The target is an HTH merR-type domain-containing protein from Hyphomicrobiales.

Target sequence: MSAADASPLVLSRDEAGEFLLPADMLAARFGWPTQTLRDYMRRGLVASRVERGEGEDAGRWRLSVRCGNRRWQAVVEADGTVGTQHVEVLSAGAPKPSR

Starting nanobody (VHH), numbered sequentially along the chain: QVQLVESGGGLVQPGGSLRLSCVASGFKDLFSGSSVMGWFRQAPGKEREGLSRIDGGPDGTTSYSDSVKGRFTISRDNAKNTVYLQMNSLKPEDTAVYYCARRIYNGGPSGLFLYWGQGTQVTVSS

Backbone model:
């Protein structure tokens, strides 16, 4: 059964308010064995971005983790509840013909 | 293989002390200026809570949650790729599984922590 049939995912936060993310969950979202994510981490090729919502999006965060041609992105409420999430994966294909 | 391995837990009486270790294997830049390590704990039936963090670099800045400030001290030994949590004046409320985590960061003032391990059990009981 996919995780889509389960209760909402809730992320923990540290005292400074930064989110705690299980490494095995992230690897599963990328479609990888956990060792693959660990190898990217060893090589310094995992990057994150945390964006705080403003205005009508106050109290929400957008979390992004990018590794290679994959990016996990989620919108998260202040209590850690993950509202939406998706993974963008670029397939092997022709690049744009110009620089 | 890349791992964060926690050890040093055990059973201790209230008022006692323990020192936890987190050995980070396979991370070649673990203690660079952008690397942050942290300690978290999870008591039965509760969410994980952040306890302490230490920034990378030679002057690594530390911070602590109010629940442990003054009792716990985070430190690191770069030659051993190890982060420590010295826990003094332990209380029954400190009973939990303790986890080590590494922050990932690329741009901006905020980042995310990742954890891998099963943690190390600390039990404070008379």
């Amino acid at each position: 059964m996919s995780a889509a049939d389960a209760s909402p995912l809730v992320l923990s936060r540290d005292e400074a308010g930064e989110f705690l993310l299980p490494a095995d969950m992230l690897a599963a979202r990328f479609g990888w064995p956990t060792q693959t994510l660990r190898d990217y981490m060893r090589r310094g090729l995992v990057a994150s971005r945390v964006e705080r919502g403003e205005g009508e999006d106050a109290g929400r965060w957008r979390l992004s983790v990018r590794c290679g041609n994959r990016r996990w992105q989620a919108v998260v409420e202040a209590d850690g509840t993950v509202g939406t999430q998706h993974v963008e994966v670029l397939s092997a294909g022709a690049p744009k013909p110009s620089r | 293989q890349v791992q964060l391995v926690e050890s040093g837990g055990g059973l201790v009486q209230p008022g006692g002390s323990l020192r936890l270790s987190c050995v980070a294997s396979g991370f070649k830049d673990l203690f660079s200026g952008s690397s942050v390590m942290g300690w978290f704990r999870q008591a039965p039936g509760k969410e994980r809570e952040g306890l302490s963090r230490i920034d990378g670099g030679p002057d690594g800045t530390t911070s602590y949650s109010d629940s442990v400030k003054g009792r716990f001290t985070i430190s690191r030994d770069n030659a051993k790729n190890t982060v420590y949590l010295q826990m003094n004046s332990l209380k029954p409320e400190d009973t939990a599984v303790y986890y080590c985590a590494r922050r990932i960061y690329n741009g901006g003032p905020s980042g995310l922590f990742l954890y891998w391990g099963q943690g190390t059990q600390v039990t404070v009981s008379s």

Every structure here is predicted, and every outcome is inferred from those predictions rather than measured.

## Mutant 1: p.Tyr105Leu and p.Ser110Tyr

The binder's CDR3 receives p.Tyr105Leu and p.Ser110Tyr, and the mutant scores above the starting design. Tyr105 only grazes target Ser48, whereas Leu105 hydrogen-bonds to it through the backbone. Tyr110 keeps the serine's contact with target Val50 and also reaches Trp61, plausibly because a ring covers more nonpolar surface. Neither mutation is tested alone, and both pass into the incumbent, the best design so far.

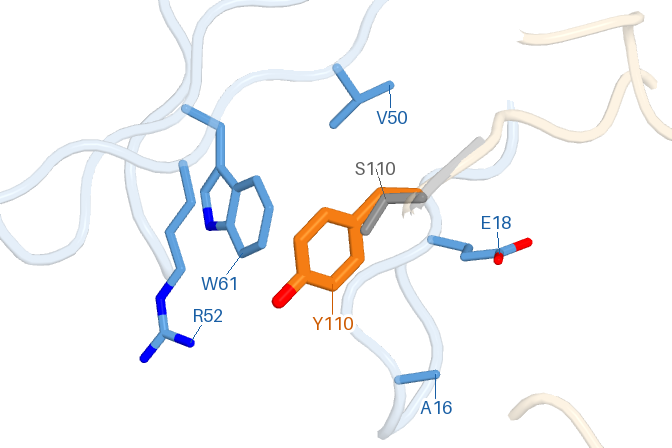
The p.Ser110Tyr site, with the old side chain gray, the new one orange, and target Ala16, Glu18, Val50, Arg52 and Trp61 blue. In every panel, a dashed line is a polar contact in that particular model; the discussion ignores those that don't recur across predictions.

## Mutant 2: p.Asn106Thr and p.Gly111Tyr

The CDR3 pair p.Asn106Thr and p.Gly111Tyr is strongly disfavored by the calculation. In the incumbent, Asn106 brushes target Ser48, and the Gly111 backbone hydrogen-bonds to target Glu18. The mutant cannot be placed reliably on the target. A tyrosine may not fit where the backbone approaches so closely, although the two effects are not separated.

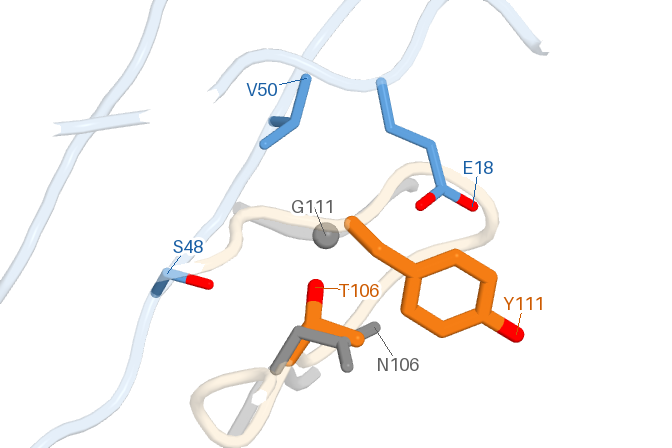
Mutations p.Asn106Thr and p.Gly111Tyr with target Glu18, Ser48 and Val50.

## Mutant 3: p.Arg103Lys

In CDR3, p.Arg103Lys is predicted to be harmful. Both side chains lie against target Glu18 and form a salt bridge with it. Elsewhere, binder Tyr110 gains contact with target Arg52, but binder Arg48 and Ile104 lose target Leu20 and Met41 respectively, and binder Tyr115 loses a backbone hydrogen bond to target Leu21. Charge alone thus seems insufficient, and arginine's longer reach may seat the surrounding interface better.

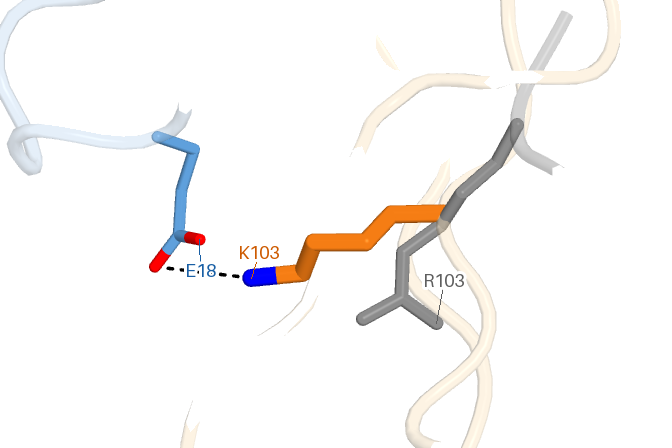
Mutation p.Arg103Lys beside target Glu18.

## Mutant 4: p.Arg53Gln and p.Tyr110Trp

Combining p.Arg53Gln in CDR2 with p.Tyr110Trp in CDR3 gives a much poorer predicted binder. The incumbent's Arg53 forms a salt bridge with target Glu18, while Tyr110 rests on target Val50 and Trp61. No dependable complex emerges for the mutant. Neutral glutamine cannot replace the ion pair, but the larger ring at 110 could also be responsible.

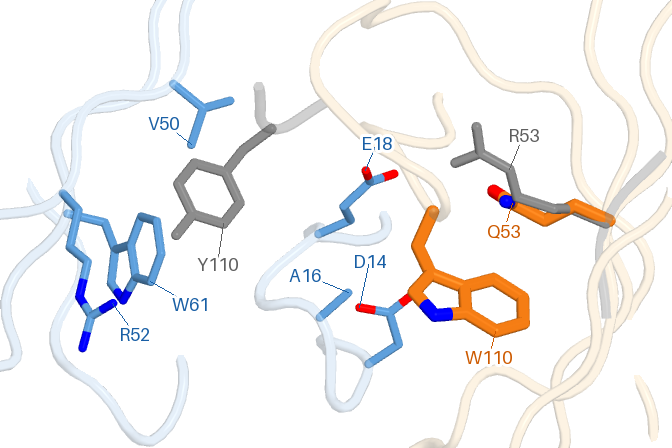
Mutations p.Arg53Gln and p.Tyr110Trp, laid onto the incumbent's pose, with target Asp14, Glu18, Val50, Arg52 and Trp61.

## Mutant 5: p.Asn106Gly

Removing a CDR3 side chain with p.Asn106Gly is predicted to be harmless. Asparagine and glycine alike make only glancing contact with target Ser48, which suggests that the side chain contributes little in this arrangement. With nothing gained, the incumbent keeps Asn106.

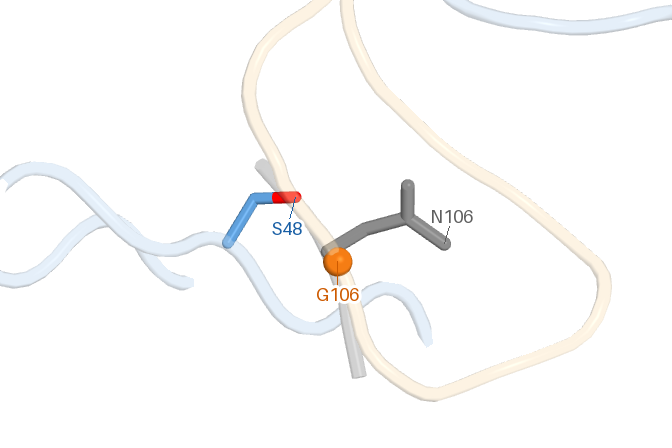
Mutation p.Asn106Gly beside target Ser48.

## Mutant 6: p.Ile104Arg

With p.Ile104Arg in CDR3, the mutant scores far below the incumbent. Ile104 nestles among target Met41, Val46, Ser48 and Val65, a mostly nonpolar patch, whereas the arginine mutant has no trustworthy placement. The likely cost is that of forcing a long, charged group onto a surface suited to a compact hydrocarbon.

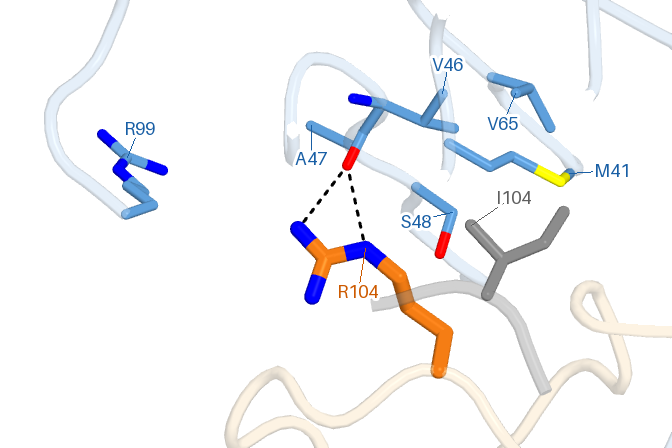
Mutation p.Ile104Arg with target Met41, Val46, Ala47, Ser48, Val65 and Arg99.

## Mutant 7: p.Asn106Ser

The CDR3 mutation p.Asn106Ser scores about level with the incumbent. Serine, like asparagine, scarcely meets target Ser48. Binder Phe27 in CDR1 gains contacts with target Met41 and Arg42, but these bring no evident advantage, and the mutation is not retained.

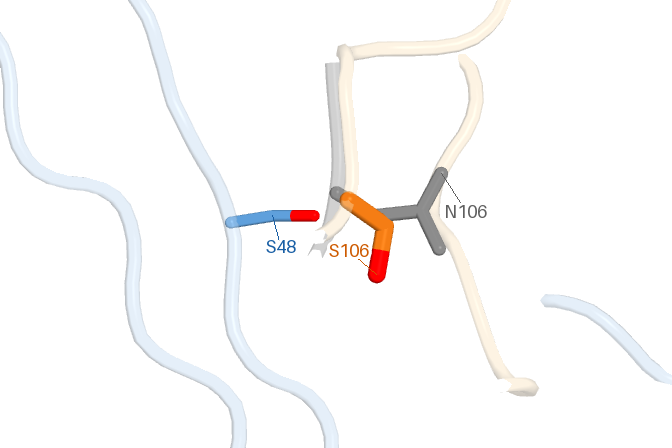
Mutation p.Asn106Ser beside target Ser48.

## Mutant 8: p.Arg103Asn and p.Tyr115Val

Together, p.Arg103Asn and p.Tyr115Val in CDR3 are predicted to be very harmful. In the incumbent, Arg103 pairs with target Glu18, while Tyr115 covers target Leu20, Leu21 and Pro22 and shares backbone hydrogen bonds with Leu21 and Ala23. The mutant's position on the target is uncertain. Losing the charge, the aromatic surface or both could account for this.

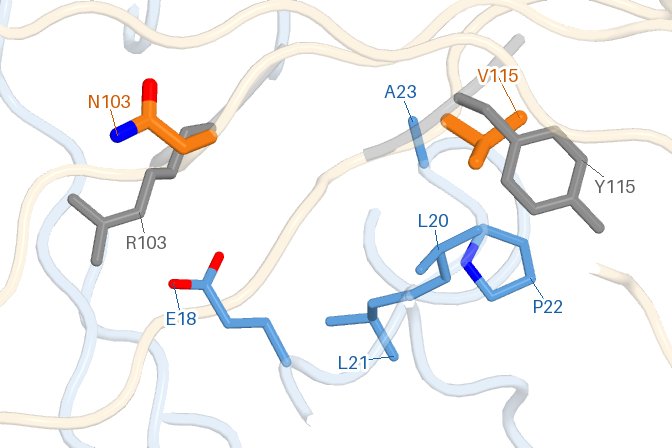
Mutations p.Arg103Asn and p.Tyr115Val with target Glu18, Leu20, Leu21, Pro22 and Ala23.

## Mutant 9: p.Leu105Asp

Placing an acid in CDR3 with p.Leu105Asp is favored by the calculation. The Leu105 backbone hydrogen-bonds to both the main chain and the side chain of target Ser48, and Asp105 keeps only the main-chain interaction. These contacts do not explain the gain, although aspartate may better suit a side chain left facing water. This mutant becomes the incumbent.

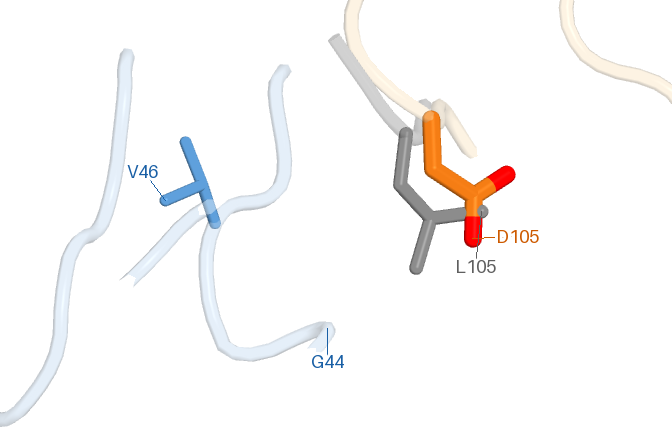
Mutation p.Leu105Asp with target Gly44 and Val46.

## Mutant 10: p.Val36Ala and p.Phe113Trp

Pairing p.Val36Ala in CDR1 with p.Phe113Trp in CDR3 yields a much better predicted binder. Position 36 has no persistent target contact in either form. Phe113 lies against target Glu18 and Leu20, whereas Trp113 lies against Asp14 and Leu20 and hydrogen-bonds to Asp14. Backbone pairing with target Phe19 and Leu21 is preserved. Tryptophan plausibly suits this partly acidic, partly nonpolar loop because its ring carries a hydrogen-bond donor.

The binder also shifts. Its Val2 and Asn106 gain hydrogen bonds to target Arg42 and Ser48 respectively, and its Arg48 reaches target Pro22. In exchange, binder Val2, Phe40 and Arg102 lose their respective contacts with target Arg38, Asp14 and Met41. An indirect contribution from Ala36 cannot be excluded, and both mutations enter the incumbent.

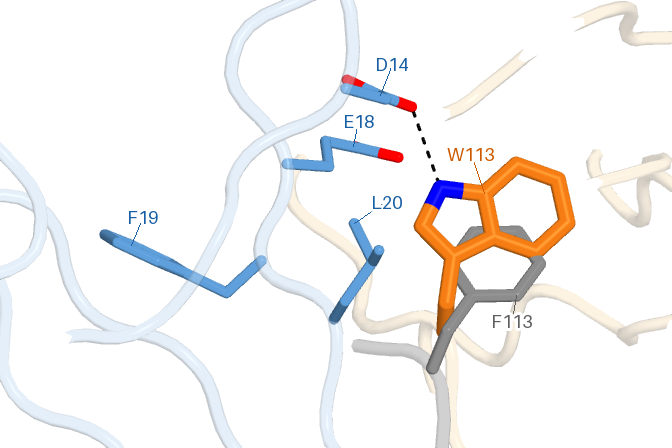
Mutation p.Phe113Trp with target Asp14, Glu18, Phe19 and Leu20.

## Mutant 11: p.Tyr110Leu and p.Trp113Gln

Replacing two CDR3 aromatics through p.Tyr110Leu and p.Trp113Gln is heavily disfavored by the calculation. The binder docks differently. Tyr110 in the incumbent covers target Val50, Arg52 and Trp61, but Leu110 sits among Phe19, Leu21, Ser48, Val50 and Leu63. Gln113 loses the tryptophan's contacts with target Asp14 and Leu20, and its backbone pairs with Leu21 and Ala23 instead of Phe19 and Leu21. One or both rings may help hold the loop in register.

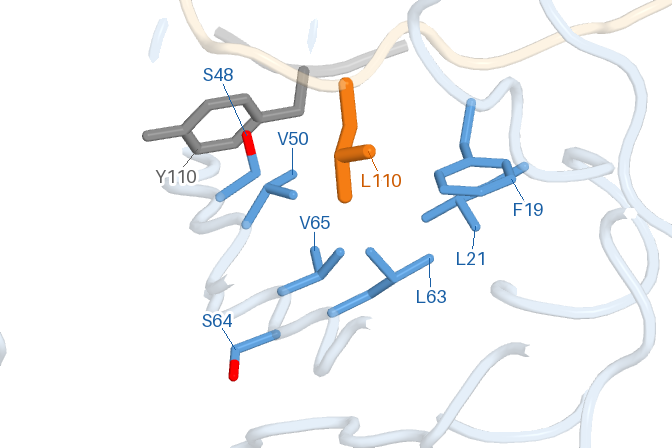
Mutation p.Tyr110Leu, with the incumbent laid onto the mutant's pose, among target Phe19, Leu21, Ser48, Val50 and Leu63.

## Mutant 12: p.Asn106Ser and p.Tyr110Lys

A mutant carrying p.Asn106Ser and p.Tyr110Lys in CDR3 scores far below the incumbent. Asn106 now hydrogen-bonds to the backbone and side chain of target Ser48, whereas Ser106 merely rests against Ser48, Arg49 and Val50. Lys110 keeps target Val50 and Trp61 but leaves Arg52, touching Gly17 and Glu18 and hydrogen-bonding to the Ala16 backbone. Either mutation could be costly, since serine's neutrality in mutant 7 predates the Asn106 hydrogen bonds.

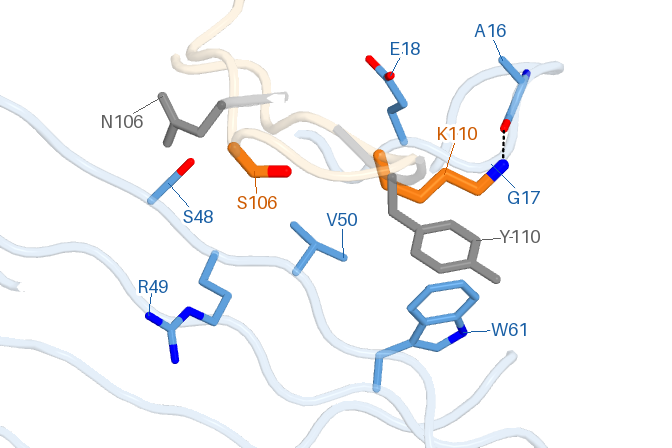
Mutations p.Asn106Ser and p.Tyr110Lys with target Ala16, Gly17, Glu18, Ser48, Arg49, Val50 and Trp61.

## Mutant 13: p.Leu114Met

The conservative CDR3 mutation p.Leu114Met makes a poorer predicted binder. Leu114 fits against target Leu21, Met41 and Val65. Methionine keeps Val65 but exchanges the others for Leu26, Val46 and Ser48. Both residues are nonpolar, so the preference probably reflects leucine's branched shape or methionine's greater flexibility.

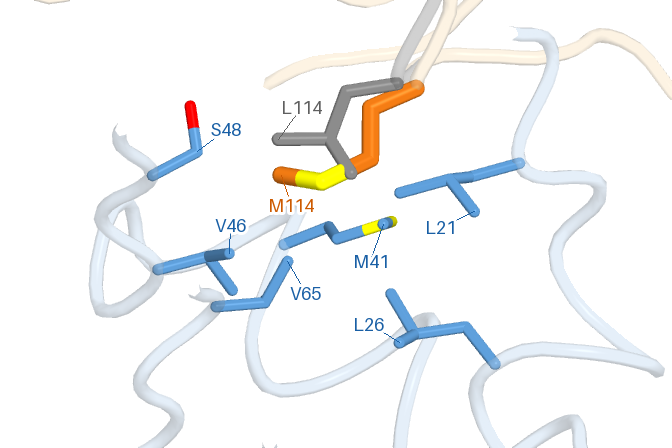
Mutation p.Leu114Met with target Leu21, Leu26, Met41, Val46, Ser48 and Val65.

## Mutant 14: p.Tyr110Phe and p.Leu112Gly

In CDR3, p.Tyr110Phe with p.Leu112Gly is predicted to be severely harmful. Leu112 fills a hydrophobic patch formed by target Phe19, Leu21, Val50 and Leu63. The mutant adopts another pose, in which Gly112 only skims target Met41 and Phe110 leaves target Arg52 and Trp61 for the leucine's former patch. The loop appears to rearrange to cover the vacated surface, although the loss of the tyrosine hydroxyl is not tested separately.

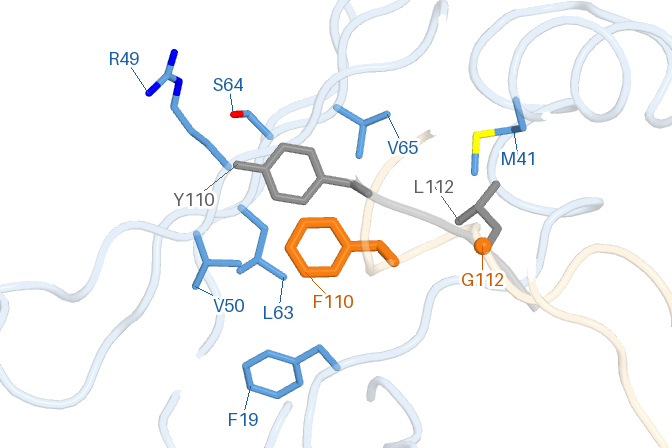
Mutations p.Tyr110Phe and p.Leu112Gly, with the incumbent laid onto the mutant's pose, among target Phe19, Met41, Val50, Leu63 and Val65.

## Mutant 15: p.Tyr115Glu

At the end of CDR3, p.Tyr115Glu is strongly disfavored by the calculation. Tyr115 in the incumbent leans on target Met41, which glutamate hardly reaches. Binder Val2 and Asn106 also lose hydrogen bonds to target Arg42 and Ser48, and binder Arg48 leaves target Pro22. New packing against target Arg42 and Leu26 does not compensate. A carboxylate is probably a poor substitute for a ring beside methionine.

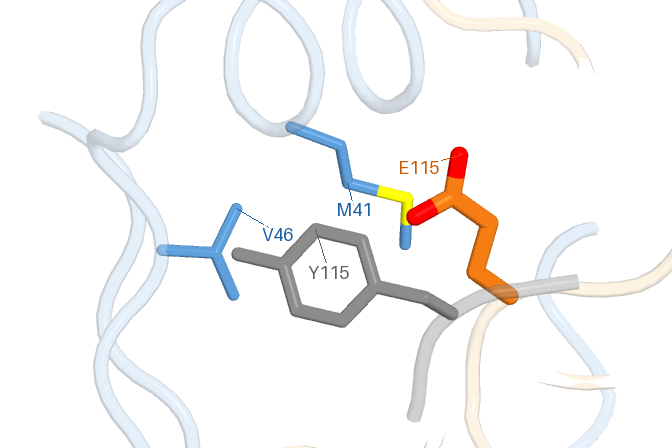
Mutation p.Tyr115Glu with target Met41 and Val46.

## Mutant 16: p.Arg103Lys and p.Asn106Leu

The CDR3 combination of p.Arg103Lys and p.Asn106Leu is a far poorer predicted binder. Lys103 still touches target Glu18 but lacks the arginine's salt bridge. Leu106 contacts target Ala47, and its side chain cannot reproduce the asparagine's hydrogen bonds to Ser48. Both polar losses may matter, and the lysine is already unfavorable alone in the earlier setting of mutant 3.

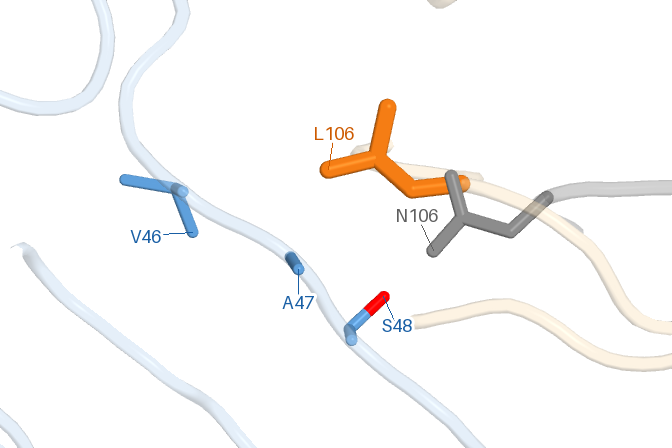
Mutation p.Asn106Leu with target Val46, Ala47 and Ser48.

## Mutant 17: p.Tyr110Lys

On its own, p.Tyr110Lys in CDR3 scores far below the incumbent. Lysine retains target Trp61 but trades Val50 and Arg52 for contact with Glu18 and a hydrogen bond to the Ala16 backbone. Binder Val2 and Pro109 gain packing on target Arg42 and Trp61 respectively, yet this apparently cannot replace the broad tyrosine ring. The lysine is therefore enough for a large predicted loss without the serine of mutant 12.

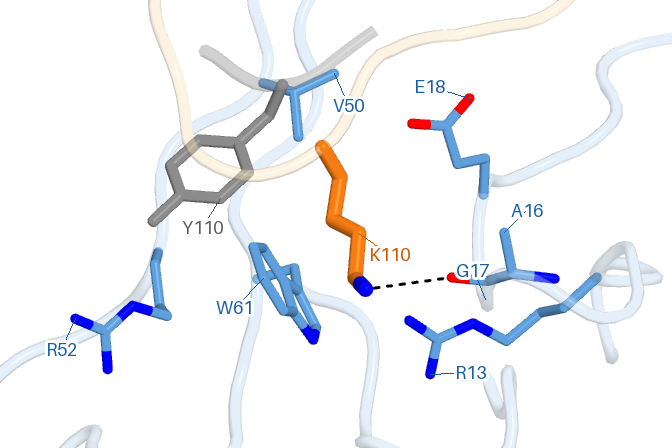
Mutation p.Tyr110Lys with target Ala16, Glu18, Val50, Arg52 and Trp61.

## What the predictions favor

The best design is mutant 10, a far better predicted binder than the start, with a confidently modelled interface. Relative to the start it carries p.Val36Ala, p.Tyr105Asp, p.Ser110Tyr and p.Phe113Trp.

Final sequence: QVQLVESGGGLVQPGGSLRLSCVASGFKDLFSGSSAMGWFRQAPGKEREGLSRIDGGPDGTTSYSDSVKGRFTISRDNAKNTVYLQMNSLKPEDTAVYYCARRIDNGGPYGLWLYWGQGTQVTVSS

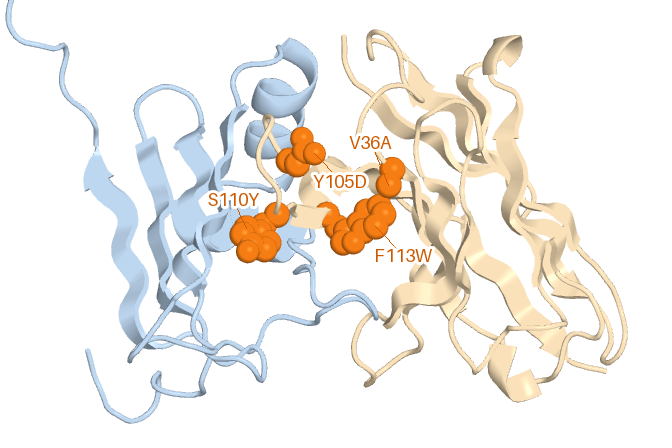
The whole final complex, with the target pale blue, the binder pale orange and side chains that differ from the start as orange spheres.

The predictions favor an interface carried by binder residues 110 to 115. Tyrosine at 110 covers target Val50, Arg52 and Trp61, and glycine at 111 offers its backbone to target Glu18. Leucines at 112 and 114 occupy the hydrophobic surface around target Phe19, Leu21, Leu63 and Val65. Tryptophan at 113 combines packing with a hydrogen bond to target Asp14, and tyrosine at 115 covers target Met41. Framework Phe40, Arg48 and Trp116 extend the contact around target Leu20.

Around this core, the calculation favors arginines at binder positions 53 and 103 to pair with target Glu18, and an asparagine at 106 that hydrogen-bonds to target Ser48 in the final pose. Aspartate is preferred to leucine at 105, and isoleucine to arginine at 104, although neither is among the final contacts. The preferences at 53, 111, 112 and 113 rest on paired mutations and are less certain.

The changes to avoid are those that put charge in place of nonpolar packing, as at 104, 110 and 115, that shorten or neutralize the arginines facing target Glu18, or that add bulk at 111 or remove it at 112. Even conservative exchanges at 103 and 114 are predicted to weaken binding, so this target appears to select for side-chain shape as well as chemical class.